The target is an orphan protein from Pseudomonadota.

Target sequence: MNQLLNHLEVWKESKTKIFTCEGYRVNITGEFGDSKKSRYIDIDTDKLVARATLWESGELELEAIDIKSEENAIQKSVVTPALWQLDDELNWWLSEIVIY

Starting minibinder: MSAAEEAALRVAKRGIISAMQIAKDRGEEVKDSDVEEVEVEPEDEDGLTNIVTVKVRGREEPYVIKERLSSEEARQVLKYLREKERKVDDLDN

All structures, gains, losses and ties described here are computed, not measured.

## Mutant 1: D89L

With D89L, predicted binding holds steady. Neither aspartate nor leucine keeps a lasting target contact from this spot on the binder's fourth strand. The starting design remains the parent sequence.

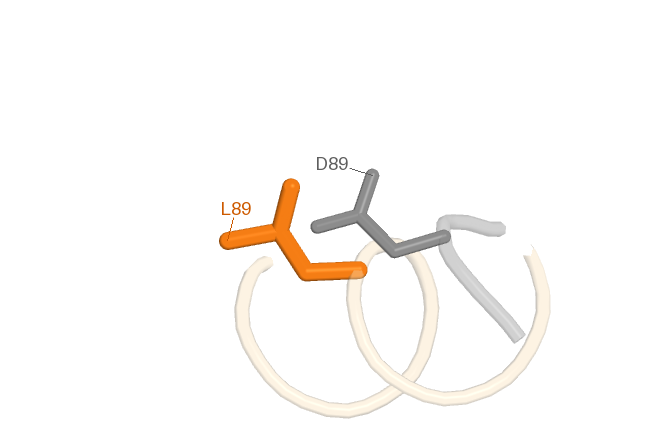
D89L, with the old side chain gray and the new one orange; target residues, blue in close-ups, are too distant to appear. Throughout, dashed lines are the polar contacts of just the one model drawn; only those that persist from model to model count as bonds in the text.

## Mutant 2: R10I, Q21F, D32K

Modelled with the target, the R10I, Q21F, D32K mutant seems a far weaker binder. In the parent sequence, Arg10 on the first helix hydrogen-bonds to the target's backbone, Gln21 rests on target Thr53 and Trp55, and loop residue Asp32 meets target Ile65. The mutant cannot be placed reliably, and no single swap can be blamed.

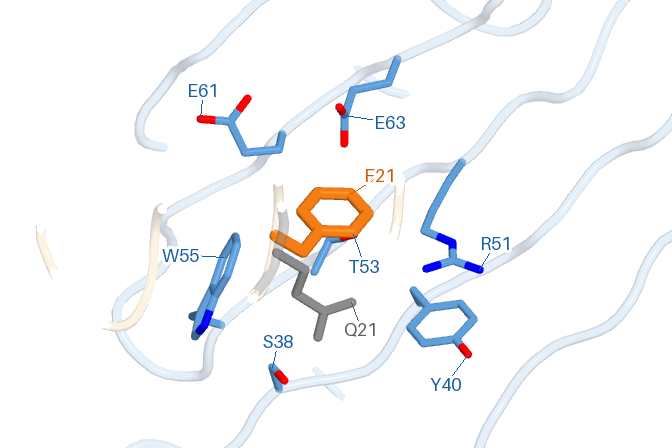
Q21F overlaid on the parent's pose, near target Tyr40, Arg51, Thr53 and Trp55.

## Mutant 3: R14G

For R14G, the predicted verdict on binding is strongly unfavorable. Binder Arg14 lies near the like-charged target Arg25, so removing it might seem helpful, yet no dependable binding mode emerges. Glycine may destabilize the first helix or leave too little side chain against the target.

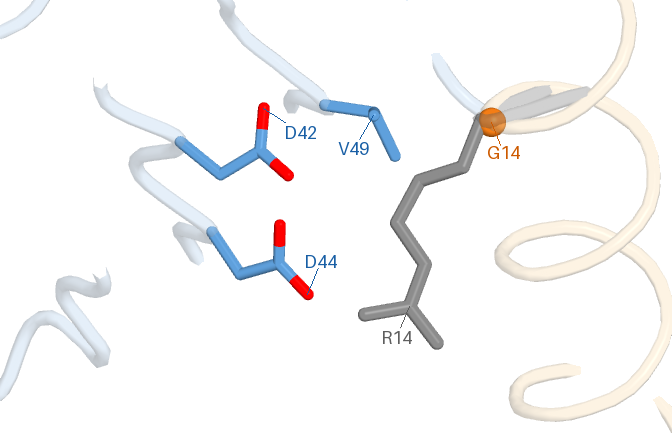
R14G overlaid on the parent's pose, near target Asp42, Asp44 and Val49.

## Mutant 4: R10E

When R10E is applied, binding is expected to weaken sharply. Binder Arg10 hydrogen-bonds to the backbone of target Thr45, Asp46 and Leu48 while lying against Val49 and Ile67. Glutamate cannot donate those bonds and brings negative charge to an acidic loop, which may explain why the mutant finds no convincing position.

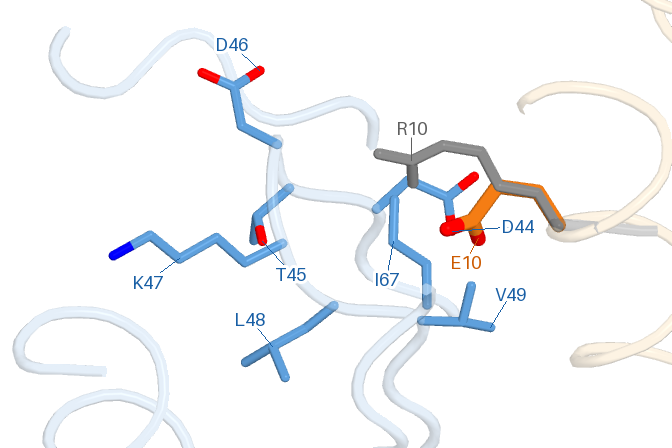
R10E overlaid on the parent's pose, beside target Asp44 through Val49 and Ile67.

## Mutant 5: K13S, R14V, K24W

If the binder takes on K13S, R14V and K24W, the complex is predicted to form far less readily. These first-helix swaps remove Lys13, which covers target Val49, Ile65 and Ile67, along with Arg14 and the Lys24 salt bridge to target Glu61. The resulting arrangement is uncertain, and the swaps' effects cannot be separated.

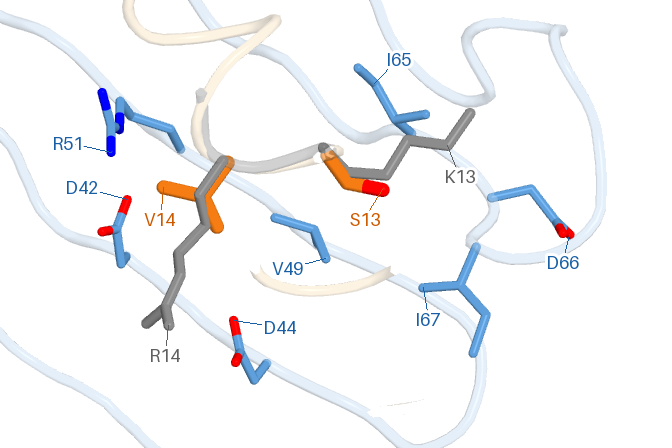
K13S and R14V overlaid on the parent's pose, near target Asp44, Val49, Ile65 and Ile67.

## Mutant 6: K13L

With K13L, predicted binding improves. Binder Lys13 lies across target Val49, Ile65 and Ile67 and hydrogen-bonds to the backbone of Ser69. Leucine gives up that bond and sits against Ile65, probably suiting this hydrophobic patch better than a charged residue does.

Elsewhere, binder Leu9 reaches target Glu70, binder Arg14 replaces Ile17 against target Val49, and binder Met1 leaves target Lys68. K13L joins the parent sequence.

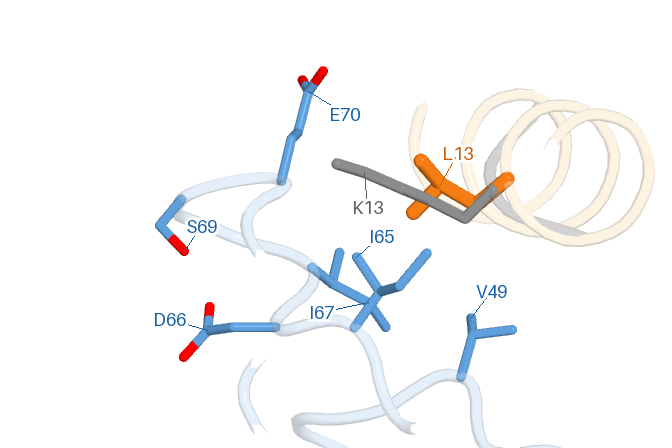
K13L among target Val49, Ile65, Ile67 and Ser69.

## Mutant 7: R10Y

The R10Y mutant, modelled in the complex, looks like a much weaker binder. Tyrosine still touches target Val49 and Ile67 and bonds to the backbone of Thr45. It loses the backbone bonds to Asp46 and Leu48, along with the Asp44 salt bridge that arginine makes in the current parent sequence. Binder Glu73 also ends up near the like-charged target Asp44. Bulk apparently cannot replace arginine's polar network.

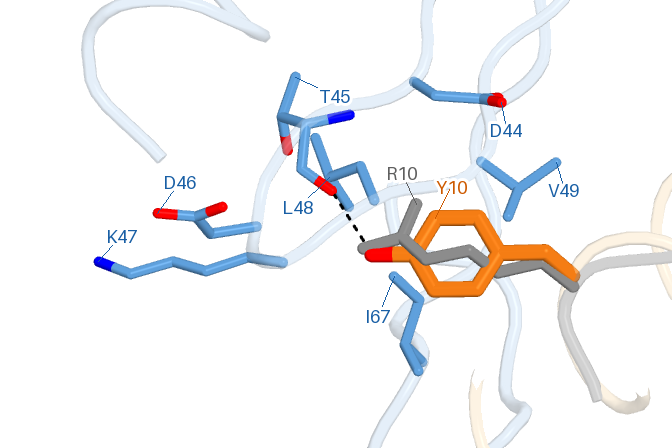
R10Y beside target Asp44, Thr45, Asp46, Leu48 and Ile67.

## Mutant 8: R14H

Looking at R14H, the computed verdict is neutral. Histidine trades a salt bridge with target Asp44 for a hydrogen bond, stays against Val49 and removes the charge conflict with Arg25. Binder Arg10 loses its backbone bond to target Leu48. Gains and losses may cancel, and the parent sequence keeps Arg14.

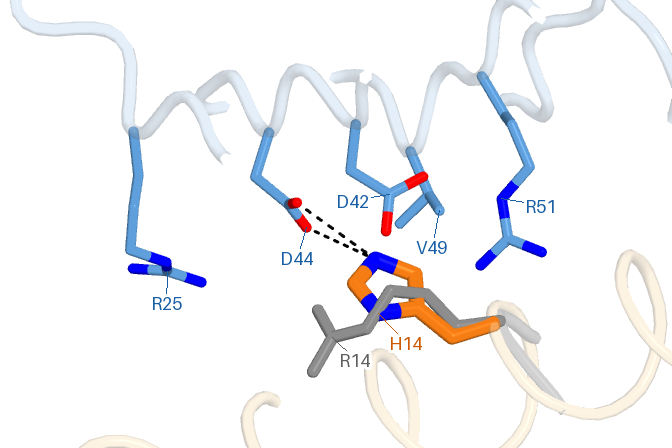
R14H near target Arg25, Asp44 and Val49.

## Mutant 9: R10T

When R10T is applied, the predicted hold on the target weakens greatly, and no trustworthy placement is found. Threonine is uncharged and probably too short to reach target Asp44 and the neighboring backbone. Like glutamate and tyrosine, it lacks arginine's guanidinium group, which can donate hydrogen bonds in several directions.

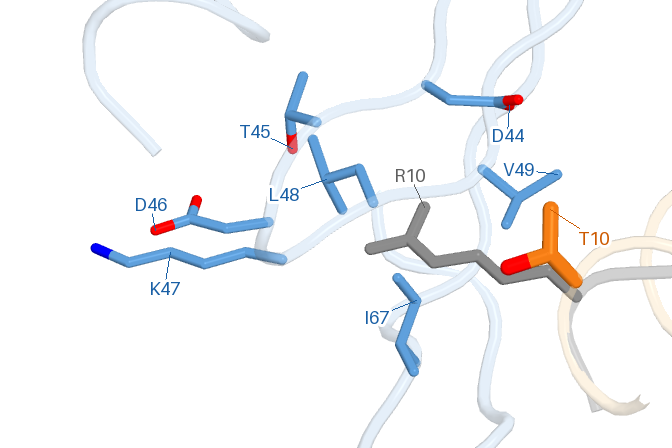
R10T beside target Asp44 through Val49 and Ile67.

## Mutant 10: L9F, R14N, S18D

If the binder undergoes L9F, R14N and S18D, its complex is expected to form much less readily. In the parent's first helix, Leu9 touches target Glu70, Arg14 pairs with target Asp44, and Ser18 hydrogen-bonds to target Arg51. The mutant's geometry is too uncertain to show which change matters.

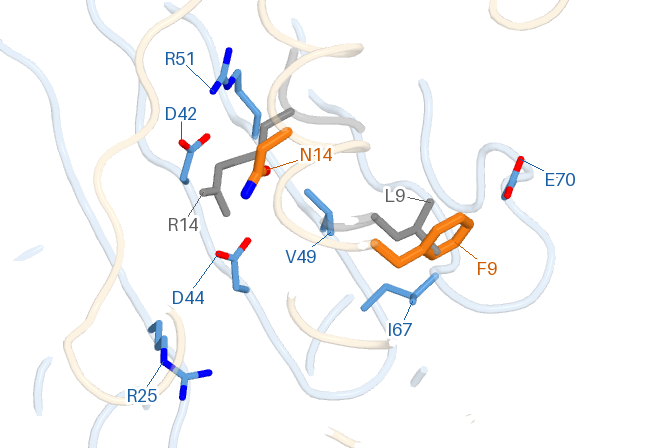
R14N and L9F with target Arg25, Asp44, Val49, Ile67 and Glu70.

## Mutant 11: L9F

With L9F alone, modelled binding weakens severely. Phenylalanine keeps leucine's contact with target Glu70 and also lies against Ile67, while binder Glu73 comes near the like-charged target Asp44. These contacts do not readily explain so large a drop, though a rigid ring may fit poorly here. This swap could have been enough to undermine the previous mutant.

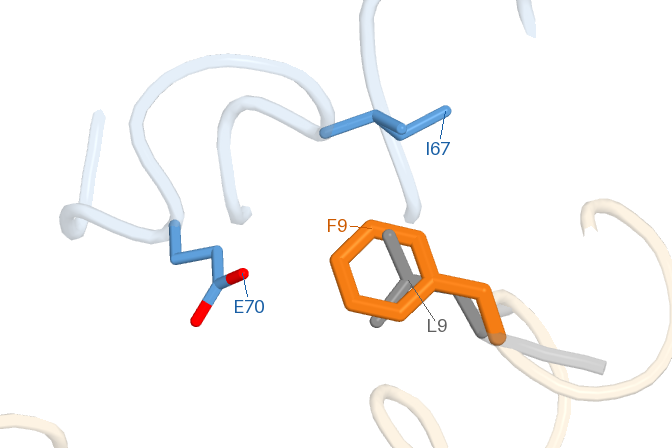
L9F next to target Ile67 and Glu70.

## Mutant 12: K55S, E61R, P62T

The K55S, E61R, P62T mutant is modelled as a far weaker binder, with no reliable position on the target. Binder Lys55, on the second strand, and the binder's loop residues Glu61 and Pro62 make no persistent target contact, so contacts offer no explanation. The swaps might disturb the binder's own fold.

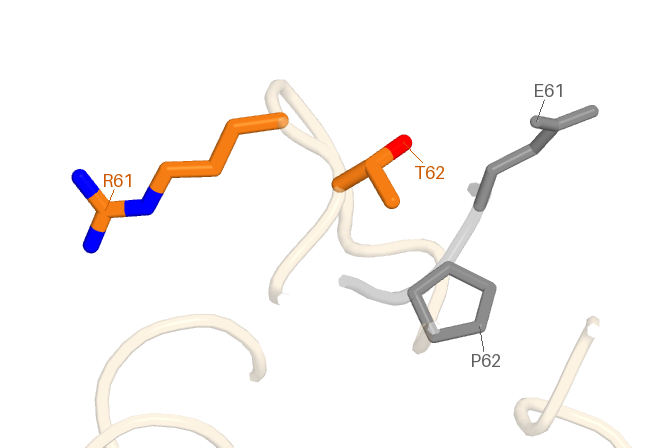
E61R and P62T overlaid on the parent's pose, with no target residue close enough to draw.

## Mutant 13: D32L

For D32L, the predicted verdict on binding is favorable. In the current parent sequence, loop residue Asp32 only grazes target Glu70 and Asn72, whereas leucine settles against Ile65 and Glu71. It likely helps by extending the hydrophobic cover and removing a negative charge beside the target's glutamates. D32L is carried forward with K13L.

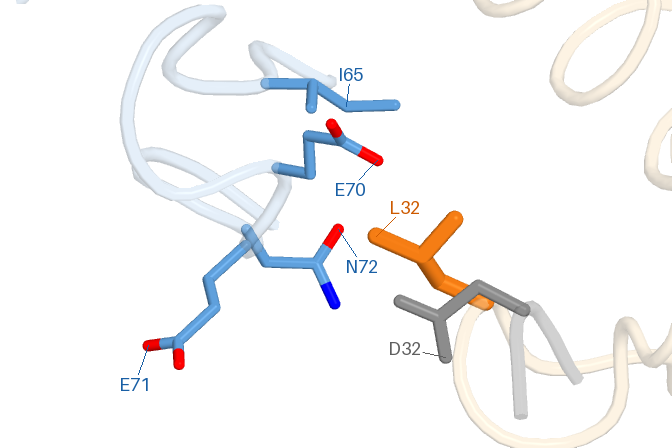
D32L among target Ile65, Glu70, Glu71 and Asn72.

## Mutant 14: L9V, I17L, D89L

When L9V, I17L and D89L are applied together, binding is predicted to strengthen. Val9 merely brushes target Ile67 and Glu70, where leucine made fuller contact. On the same helix, Leu17 keeps isoleucine's contacts with target Arg51 and Ile65 and adds Glu63. Leu89 now reaches target Glu70, and binder Gln21 gains a hydrogen bond to target Arg51.

D89L was neutral in the starting design, but its setting has changed, so no swap can be singled out for credit. All three enter the parent sequence.

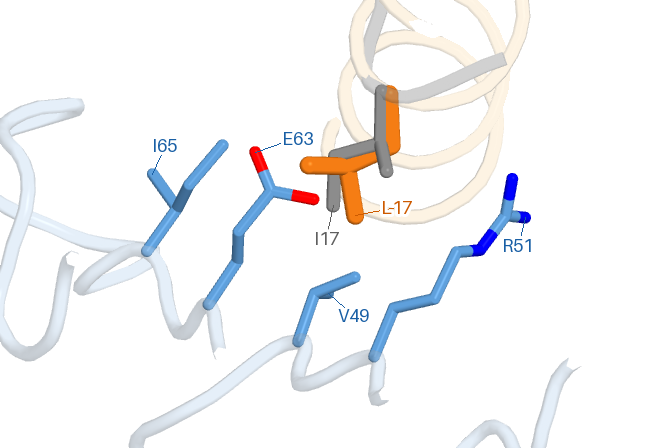
I17L with target Val49, Arg51, Glu63 and Ile65.

## Mutant 15: V9R

If the binder undergoes V9R, the complex is expected to form about as readily. Where valine hardly meets the target, arginine makes a salt bridge with Glu70 and hydrogen bonds to the backbone of Ile67 and Lys68. However, binder Glu6 loses contact with target Ile67, and the cost of desolvating and ordering arginine may offset the new bonds. Val9 stays.

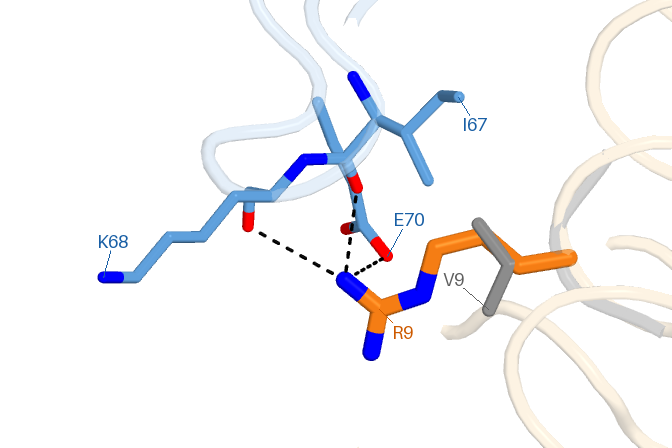
V9R beside target Ile67, Lys68 and Glu70.

## Mutant 16: M20L

With M20L, computed binding is essentially unchanged. Met20, on the binder's first helix, skims target Glu63 and Gln75, and leucine skims only Glu63, suggesting a peripheral position. Binder Glu73 also stops resting against target Arg25, at no evident cost. The swap is not kept.

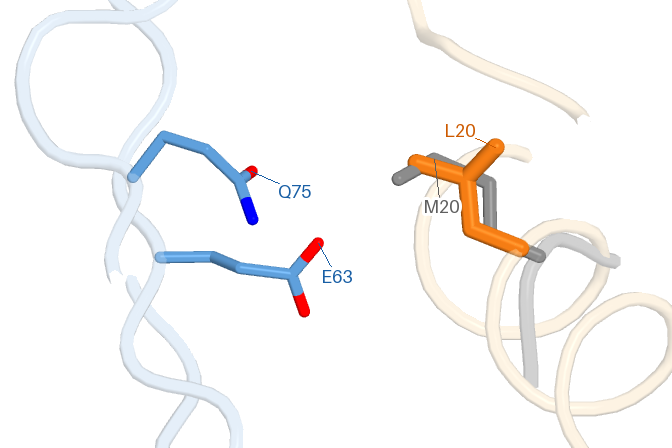
M20L near target Glu63 and Gln75.

## What the predictions favor

The best design in the series carries L9V, K13L, I17L, D32L and D89L. Its complex is confidently modelled, and it is predicted to bind far better than the start.

Final sequence: MSAAEEAAVRVALRGILSAMQIAKDRGEEVKLSDVEEVEVEPEDEDGLTNIVTVKVRGREEPYVIKERLSSEEARQVLKYLREKERKVLDLDN

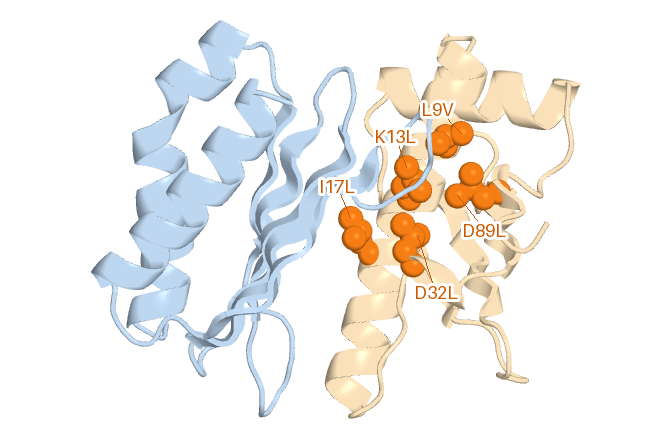
The final complex, with the target pale blue, the binder pale orange and side chains that differ from the start as orange spheres.

The predictions most clearly favor arginine at binder position 10, pairing with target Asp44 and bonding to the backbone of Thr45, Asp46 and Leu48. Beside that anchor, they favor nonpolar cover for target Val49, Ile65 and Ile67. Leucines at binder positions 13 and 32 each help as single swaps, while Val9, Leu17 and Leu89 are supported only as a group. Position 14 accepts arginine or histidine, both able to bond to target Asp44.

Polar contacts complete the modelled interface: binder Ser18 and Gln21 with target Arg51, Lys24 with target Glu61, Asp25 with target Trp55, and Glu73 with target Arg25. None of these binder residues is tested alone.

The predictions argue against replacing Arg10, or placing glycine at 14 or phenylalanine at 9. They also urge caution with combined swaps away from the interface, and suggest that extra contacts need not make a better binder.